The starting design is a 63-residue minibinder of three helices, modelled against a helix-turn-helix protein from an unclassified Amycolatopsis.

Target sequence, possibly one domain of the protein: MEVELSNVIGAHIKVKRTAAGLNLPQLAERSGVAVSTISRIESGAKLPTLPTLLSLDRVLDLELAQLLADLGARSRRNLPEFEEYLRQKYGMPEEAIADIAAYFHKEATDN

Starting binder: MSELEKELEKAEKSLKKLIKKVKNYIKKRGASKEEIEEVVEIMKILYYAALGKSSPFKKYLSQ

Predicted complex (target, then binder):
């Protein structure tokens, strides 16, 4: 599931780049992101950082807010499973689990 | 720099601190280099998922 998100983001970027009529070197030049980084992102081999996504968005108009909102809806169920994985495999204390949960809940809801 | 970019940079900085704490903990519990990398990737994916639903990002969407 985690690898699936990297593939979704990468495919989206490739679609937008191709629609803009740009090859990888052209996108790299305009965005300031290295060609190898763009290539690995598009193939799903690398999950981009937010600064990298914003740099690409400036050139391609990725509709980034909608893309991330859609990914949020898909991936929400993984947080409880990740928490349980950390608890069961590494004996992570409840205080640390709560810090993780609070971080991701705050970023998701902010209500 | 835009207001959204500033908010994203703050949130990403906080994520890096959280990732560092988690890495240190599971390393002490015997996690291999590969296991640590997998956990970090999961945390980054969860971060992107949370961002898509966050109020600052939703506000950006409505513009």
């Amino acid at each position: 599931m985690e690898v699936e998100l990297s593939n979704v983001i990468g495919a989206h970027i490739k679609v937008k780049r191709t629609a803009a009529g740009l090859n990888l070197p052209q996108l790299a030049e305009r965005s300031g992101v290295a060609v190898s980084t763009i290539s690995r992102i598009e193939s799903g081999a690398k999950l981009p950082t937010l600064p990298t996504l914003l740099s690409l968005d400036r050139v391609l108009d990725l509709e980034l807010a909608q893309l991330l909102a859609d990914l949020g809806a898909r991936s929400r169920r993984n947080l409880p499973e990740f928490e349980e994985y950390l608890r069961q495999k590494y004996g992570m204390p409840e205080e640390a689990i709560a810090d993780i949960a609070a971080y991701f809940h705050k970023e998701a809801t902010d209500n | 720099m835009s207001e959204l970019e500033k908010e994203l940079e703050k949130a990403e900085k906080s994520l890096k601190k959280l990732i560092k704490k988690v890495k240190n903990y599971i390393k002490k519990r015997g996690a291999s280099k590969e296991e640590i990398e997998e956990v970090v990737e999961i945390m980054k994916i969860l971060y992107y998922a949370a961002l898509g639903k966050s109020s600052p990002f939703k506000k950006y969407l409505s513009q």

The binder's first helix runs from target Leu50 past Tyr103 and Ile100 to Tyr90. Its second helix lays mostly hydrophobic side chains against target Phe82, Phe104, Leu5 and Ile9, and its third reaches target Leu64, Ala65 and Leu68. The structures and the effects on binding are all computed rather than measured, so they may be mistaken. Each mutant is compared with the reference, meaning the best design so far, initially the starting one.

### L15K+V39I

L15K+V39I is predicted to diminish binding. In the reference, binder Leu15 lies against target Tyr103 and Phe104, and binder Val39 against target Phe82. The mutant cannot be placed reliably, so its contacts are unknown. A charge among aromatic rings or extra bulk beside Phe82 could each be responsible.

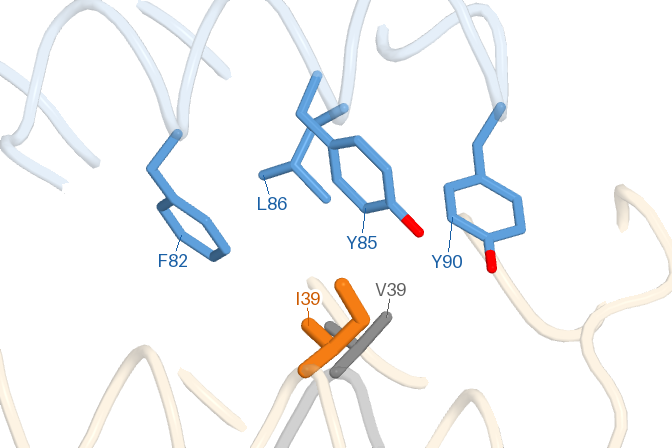
V39I beside target Phe82, Tyr85, Leu86 and Tyr90, with the old side chain gray, the new one orange and target residues blue. Dashes in these pictures mark polar contacts in a single prediction; the text follows the consensus of the predictions, so the two can differ.

### E35M

E35M underperforms badly in silico. Binder Glu35, on the second helix, forms a salt bridge with target Lys89 that neutral methionine cannot make. No dependable binding mode emerges, suggesting that this charge pair helps position the binder.

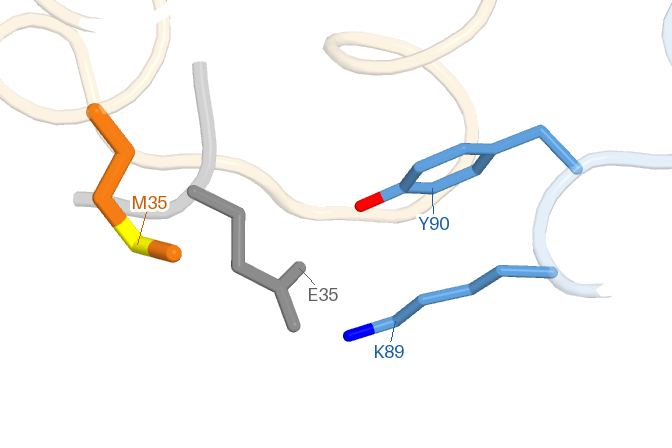
E35M laid onto the reference pose, near target Lys89 and Tyr90.

### E5D+L18K+E35W

For E5D+L18K+E35W, the predicted effect is strongly negative, and the binder's placement is uncertain. Binder Glu5 has no steady contact to lose, but L18K puts a charge where leucine meets target Ile100 and Tyr103, and E35W removes the acid facing target Lys89. Both are plausible causes.

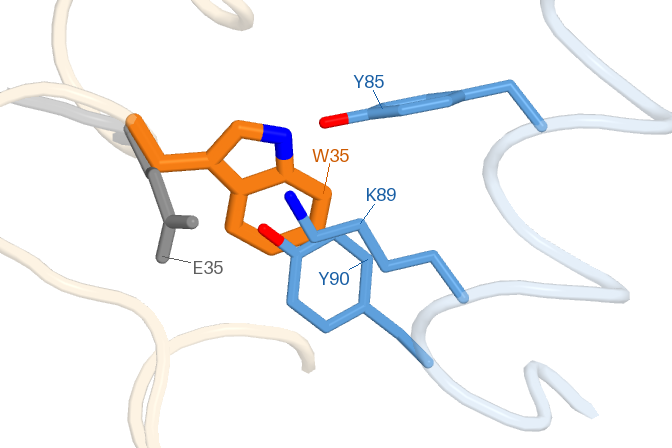
E35W overlaid on the reference pose, with target Tyr85, Lys89 and Tyr90.

### Y48F

Y48F leaves predicted binding about unchanged and is not kept. Binder Tyr48 sits among target Ile9, Leu47, Leu53 and Leu68 and hydrogen-bonds to the backbone from Pro48 to Leu50. Phenylalanine retains only the Ile9 and Leu68 contacts. Either the hydroxyl adds little, or changes elsewhere compensate, such as a new salt bridge from binder Glu5 to target Arg58.

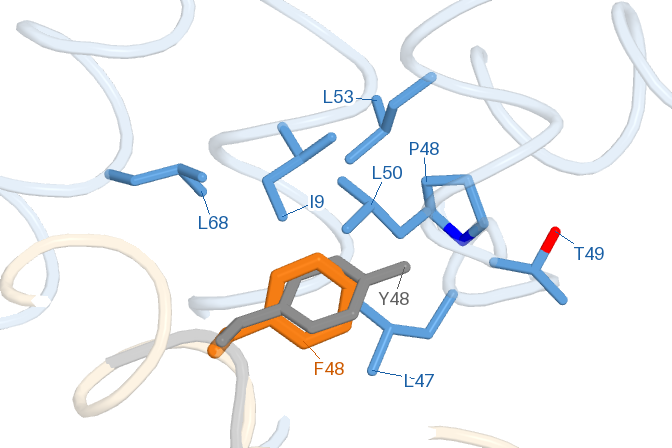
Y48F among target Ile9, Leu47, Pro48, Thr49, Leu50, Leu53 and Leu68.

### L15N+E35R

L15N+E35R is predicted to diminish binding sharply, with no trustworthy complex to inspect. Asparagine is a small, polar substitute for leucine against target Tyr103 and Phe104, while arginine may turn the attraction to target Lys89 into repulsion.

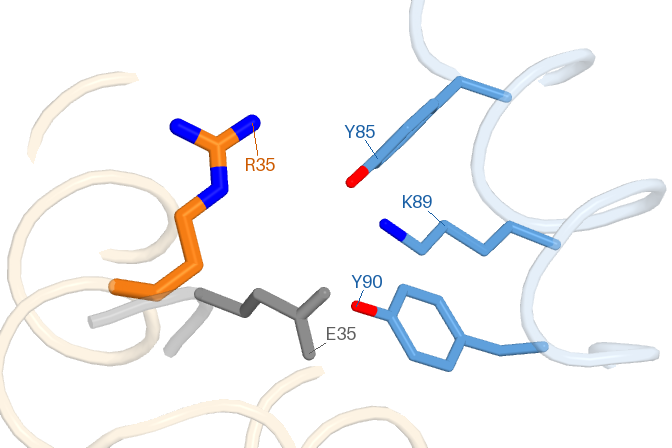
E35R superimposed on the reference pose, beside target Tyr85, Lys89 and Tyr90.

### A49R

The predicted effect of A49R is roughly neutral, so alanine stays. Binder Ala49 only grazes target Leu71, Gly72 and Ser75. Arginine reaches the backbone of target Arg77 with a hydrogen bond, whose benefit may be offset by the cost of immobilizing a long side chain.

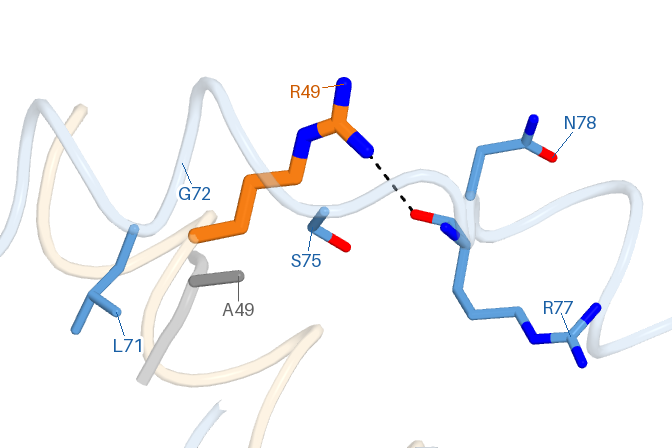
A49R near target Leu71, Gly72, Ser75, Arg77 and Asn78.

### L18P

L18P underperforms in silico. Binder Leu18 contacts target Ile100 and Tyr103 from within the first helix. Proline lacks the backbone NH that a helix needs, so it may distort the helix as well as shrink the contact, though the mutant's pose is too uncertain to confirm this.

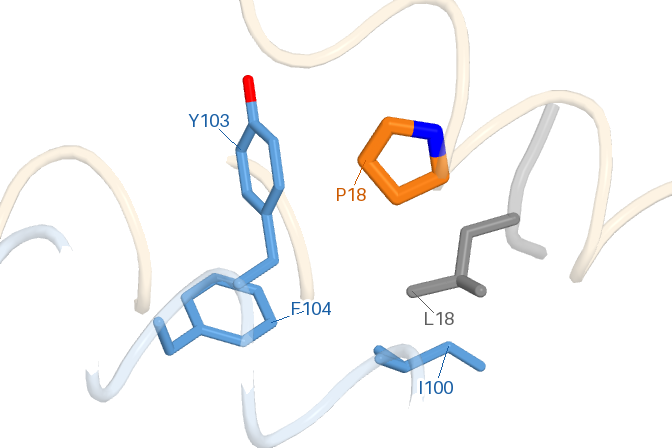
L18P facing target Ile100, Tyr103 and Phe104.

### I42H

I42H has a negative predicted effect. Binder Ile42 rests against target Phe82, and with histidine there the model finds no convincing arrangement. A broad, polar ring may fit this space poorly.

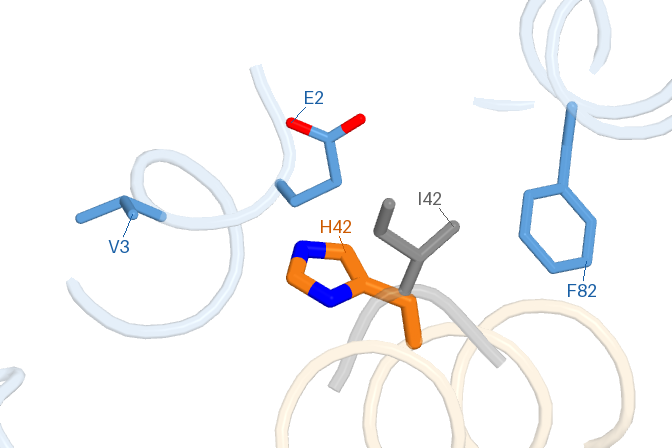
I42H laid onto the reference pose, with target Glu2, Val3 and Phe82.

### A11R+Y47F

A11R+Y47F is predicted to boost binding and becomes the reference. Binder Arg11 keeps alanine's backbone hydrogen bond to target Tyr103 and adds salt bridges to Glu107 and Asp110, complementing an acidic patch. Binder Phe47 still touches target Tyr103 and now also meets Leu50, a nonpolar neighbour suited to a ring without a hydroxyl. This mutant alone cannot divide the credit.

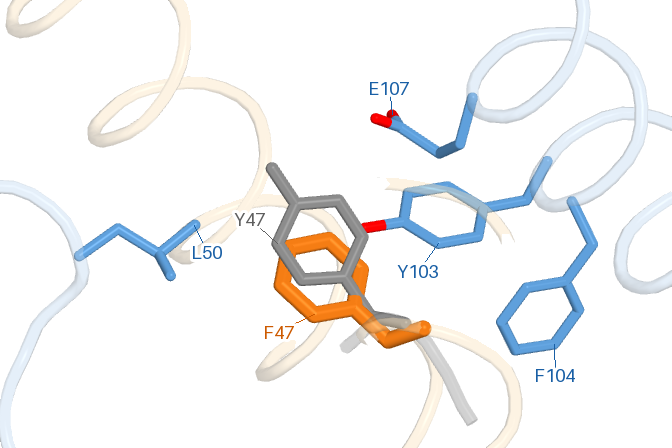
Y47F among target Leu50, Tyr103, Phe104 and Glu107.

### I42T

I42T outperforms the new reference in silico and is carried forward. Isoleucine here touches target Arg77 and Phe82. Threonine keeps only Phe82, while binder Glu38 gains a salt bridge to target Arg76. Taken with the histidine result, this suggests that the site accepts polarity if the side chain is compact.

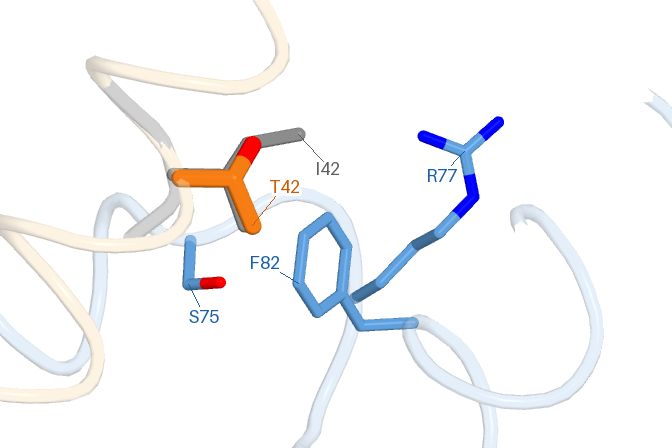
I42T beside target Ser75, Arg77 and Phe82.

### L4I+L8Q+E35D

The predicted effect of L4I+L8Q+E35D is negative. Binder Leu4 and Leu8 both contact target Leu54, whereas Ile4 scarcely reaches it and Gln8 retains only its contact with target Leu50. Binder Asp35 preserves the salt bridge to target Lys89 and hydrogen-bonds to Tyr90. Lost hydrophobic contact is a plausible cause, although the shorter acid cannot be cleared.

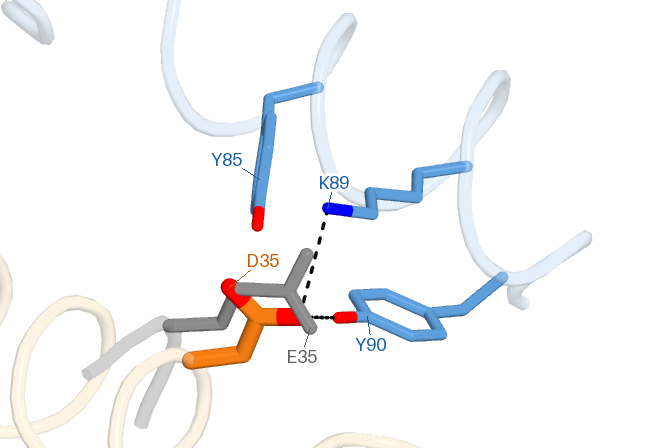
E35D with target Tyr85, Lys89 and Tyr90.

### E12K+I26K+E38L

E12K+I26K+E38L underperforms by a wide margin in silico and yields no reliable complex. In the reference, binder Glu12 hydrogen-bonds to the backbone of target Leu50, binder Ile26 leans on target Tyr90, and binder Glu38 pairs with target Arg76. The mutations respectively reverse, introduce and remove a charge, and any of them could do the damage.

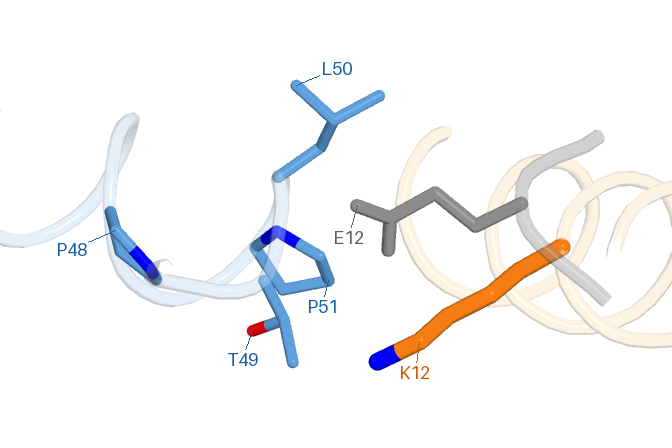
E12K overlaid on the reference pose, near target Pro48, Thr49, Leu50 and Pro51.

### V39A

V39A is predicted to boost binding and joins the reference. Alanine, like valine, touches target Phe82. Elsewhere, binder Leu51 gains contact with target Leu68, and binder Glu5 replaces Leu4 and Leu8 against target Leu54. A smaller side chain may let the helices settle differently, which would also fit the earlier loss with the mutant containing V39I.

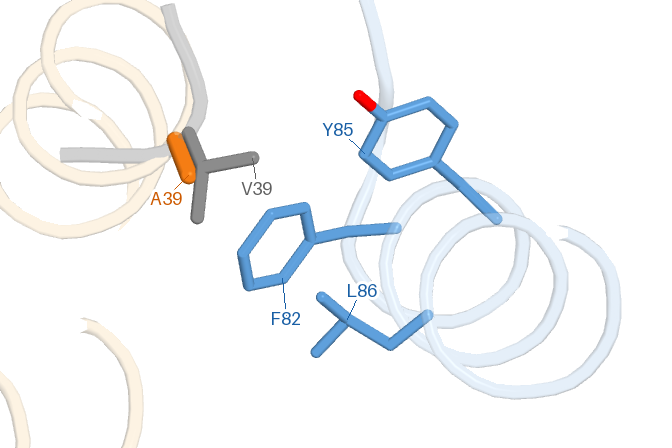
V39A next to target Phe82, Tyr85 and Leu86.

### R29K+I45L+P56T

With R29K+I45L+P56T the predicted effect is positive, and all three mutations are kept. Binder Lys29 stays against target Tyr90 but loses arginine's hydrogen bond to its backbone. Binder Leu45 keeps target Leu5 and Ser75 while exchanging Gly72 for Leu71 and Arg74.

On the third helix, binder Pro56 only brushes target Asp110, whereas Thr56 and its neighbour Ser55 both hydrogen-bond to it. Threonine offers a hydroxyl and a backbone NH that proline lacks, both suited to an acidic partner. The gain could come from these bonds, the repacking or both.

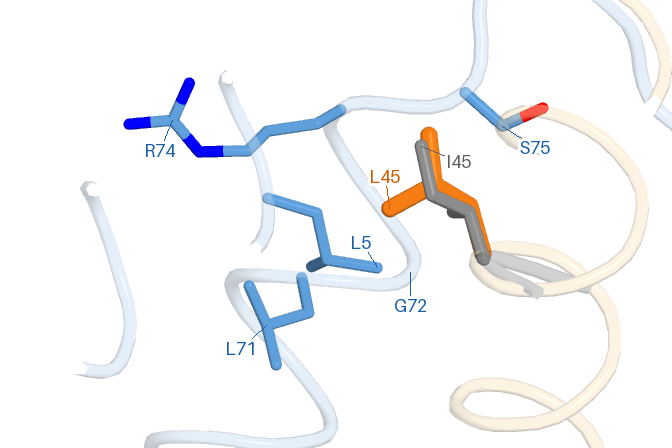
I45L among target Leu5, Leu71, Gly72, Arg74 and Ser75.

### Y25F

Y25F performs about level with the reference in silico and is not adopted. Phenylalanine covers the same target stretch, Tyr90 to Pro93, but loses tyrosine's hydrogen bonds to the backbone of Tyr90 and Gly91. The ring appears to do most of the work.

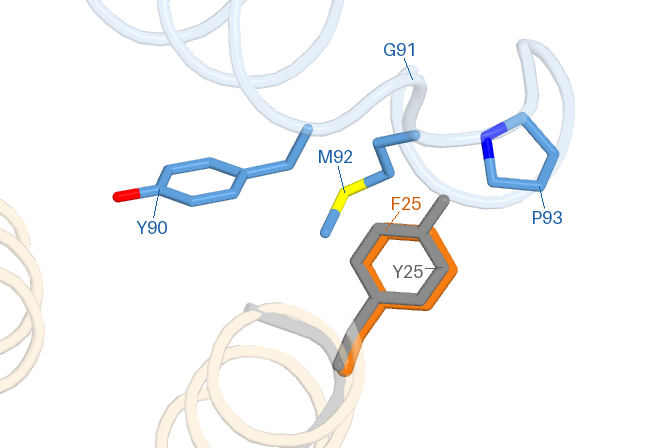
Y25F against target Tyr90, Gly91, Met92 and Pro93.

### I26V

I26V makes no clear difference to predicted binding, so isoleucine remains. Both side chains reach target Tyr90, suggesting that the extra carbon is dispensable.

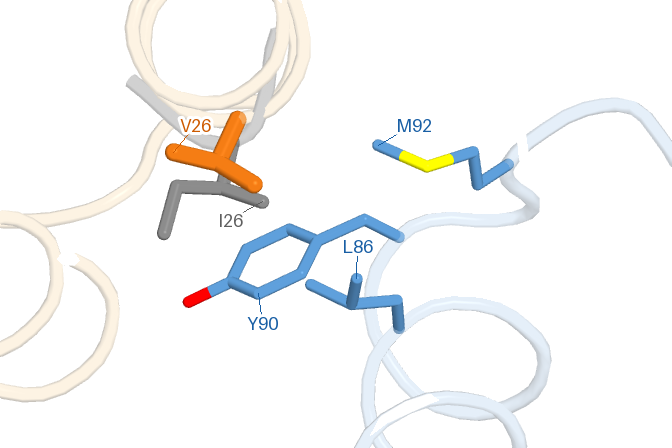
I26V near target Leu86, Tyr90 and Met92.

### L45V

L45V is predicted to diminish binding. Binder Leu45 spans target Leu5, Leu71, Arg74 and Ser75, while valine meets only Arg77. Binder Thr42 gains a hydrogen bond to that arginine, but binder Glu38 loses its salt bridge to target Arg76. Valine is probably too short to fill leucine's place.

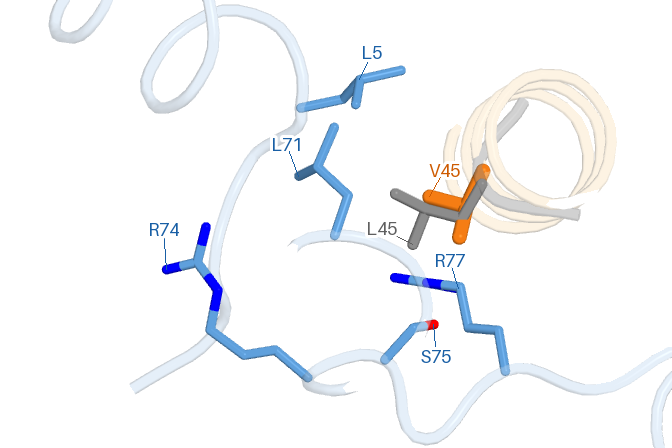
L45V with target Leu5, Leu71, Arg74, Ser75 and Arg77.

### L45K

L45K has a strongly negative predicted effect. Lysine still reaches target Leu5 and Ser75 but loses Leu71 and Arg74, and binder Tyr48 loses contact with target Ile9. Length alone seems insufficient, since a positive charge is probably unwelcome among leucines and beside an arginine.

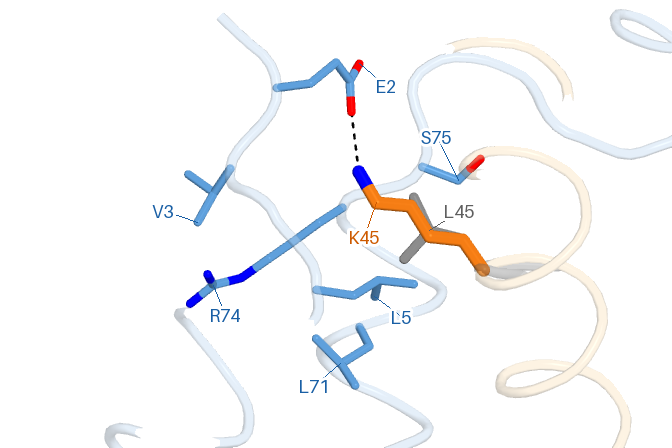
L45K amid target Glu2, Val3, Leu5, Leu71, Arg74 and Ser75.

### F47Y

F47Y, which restores the starting residue, underperforms in silico. Either ring contacts target Tyr103, so the local contacts do not explain the difference. Elsewhere, binder Arg11 and Ser55 lose some contact with target Asp110, hinting at a small shift to accommodate the hydroxyl. This reversal does isolate a predicted preference for Phe47, at least in the present background.

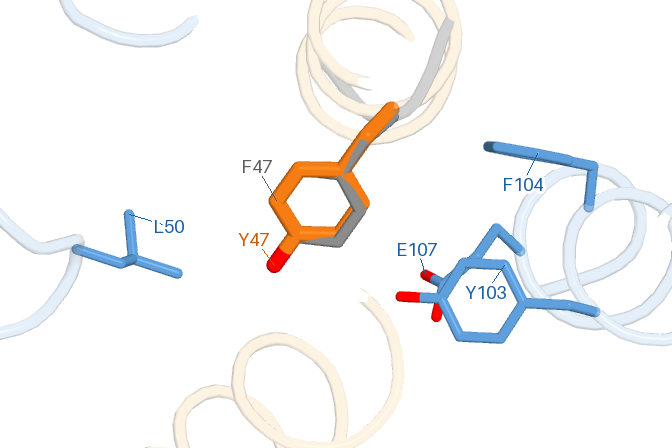
F47Y beside target Leu50, Tyr103, Phe104 and Glu107.

### The resulting design and what the target wants

The best design carries A11R+R29K+V39A+I42T+I45L+Y47F+P56T. It far outperforms the start in silico, and its interface is predicted with confidence.

Final binder: MSELEKELEKREKSLKKLIKKVKNYIKKKGASKEEIEEAVETMKLLFYAALGKSSTFKKYLSQ

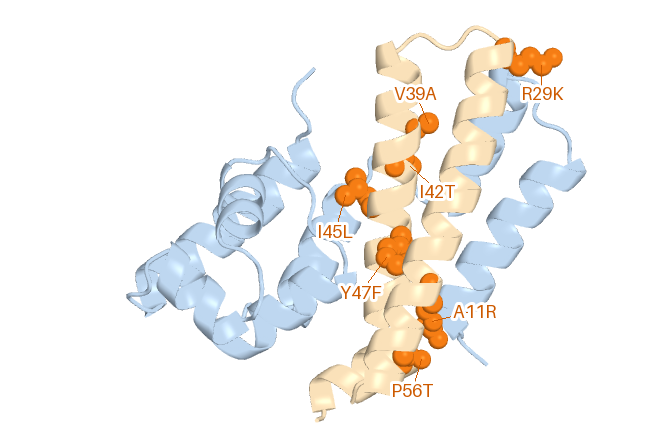
The whole final complex, with the target pale blue, the binder pale orange and side chains that differ from the start as orange spheres.

The predictions favor a hydrophobic centre with carefully sized side chains. Binder Leu15, Leu18, Met43, Leu46 and Phe47 together cover target Phe82, Ile100, Tyr103 and Phe104, with phenylalanine preferred to tyrosine at binder position 47. Beside target Phe82, compact residues do best, namely alanine at binder position 39 and threonine at 42. Binder position 45 appears to need both the reach and the nonpolar character of leucine to span target Leu5 and Leu71.

Around that centre, the predictions favor complementary polar groups. The clearest case is an acid at binder position 35, facing target Lys89. Binder Arg11 and Thr56 suit the target's acidic Glu107 and Asp110 region, although neither is tested alone. By comparison, the hydroxyls of binder Tyr25 and Tyr48 seem optional, as does extra reach at positions 26 and 49.

On the binder, the predictions argue against losing the acid at position 35, putting proline at 18 or histidine at 42, and shortening Leu45 or giving it a positive charge. Polar or charged replacements for Leu15 and Leu18 also look unfavorable, though that evidence comes only from combined mutations.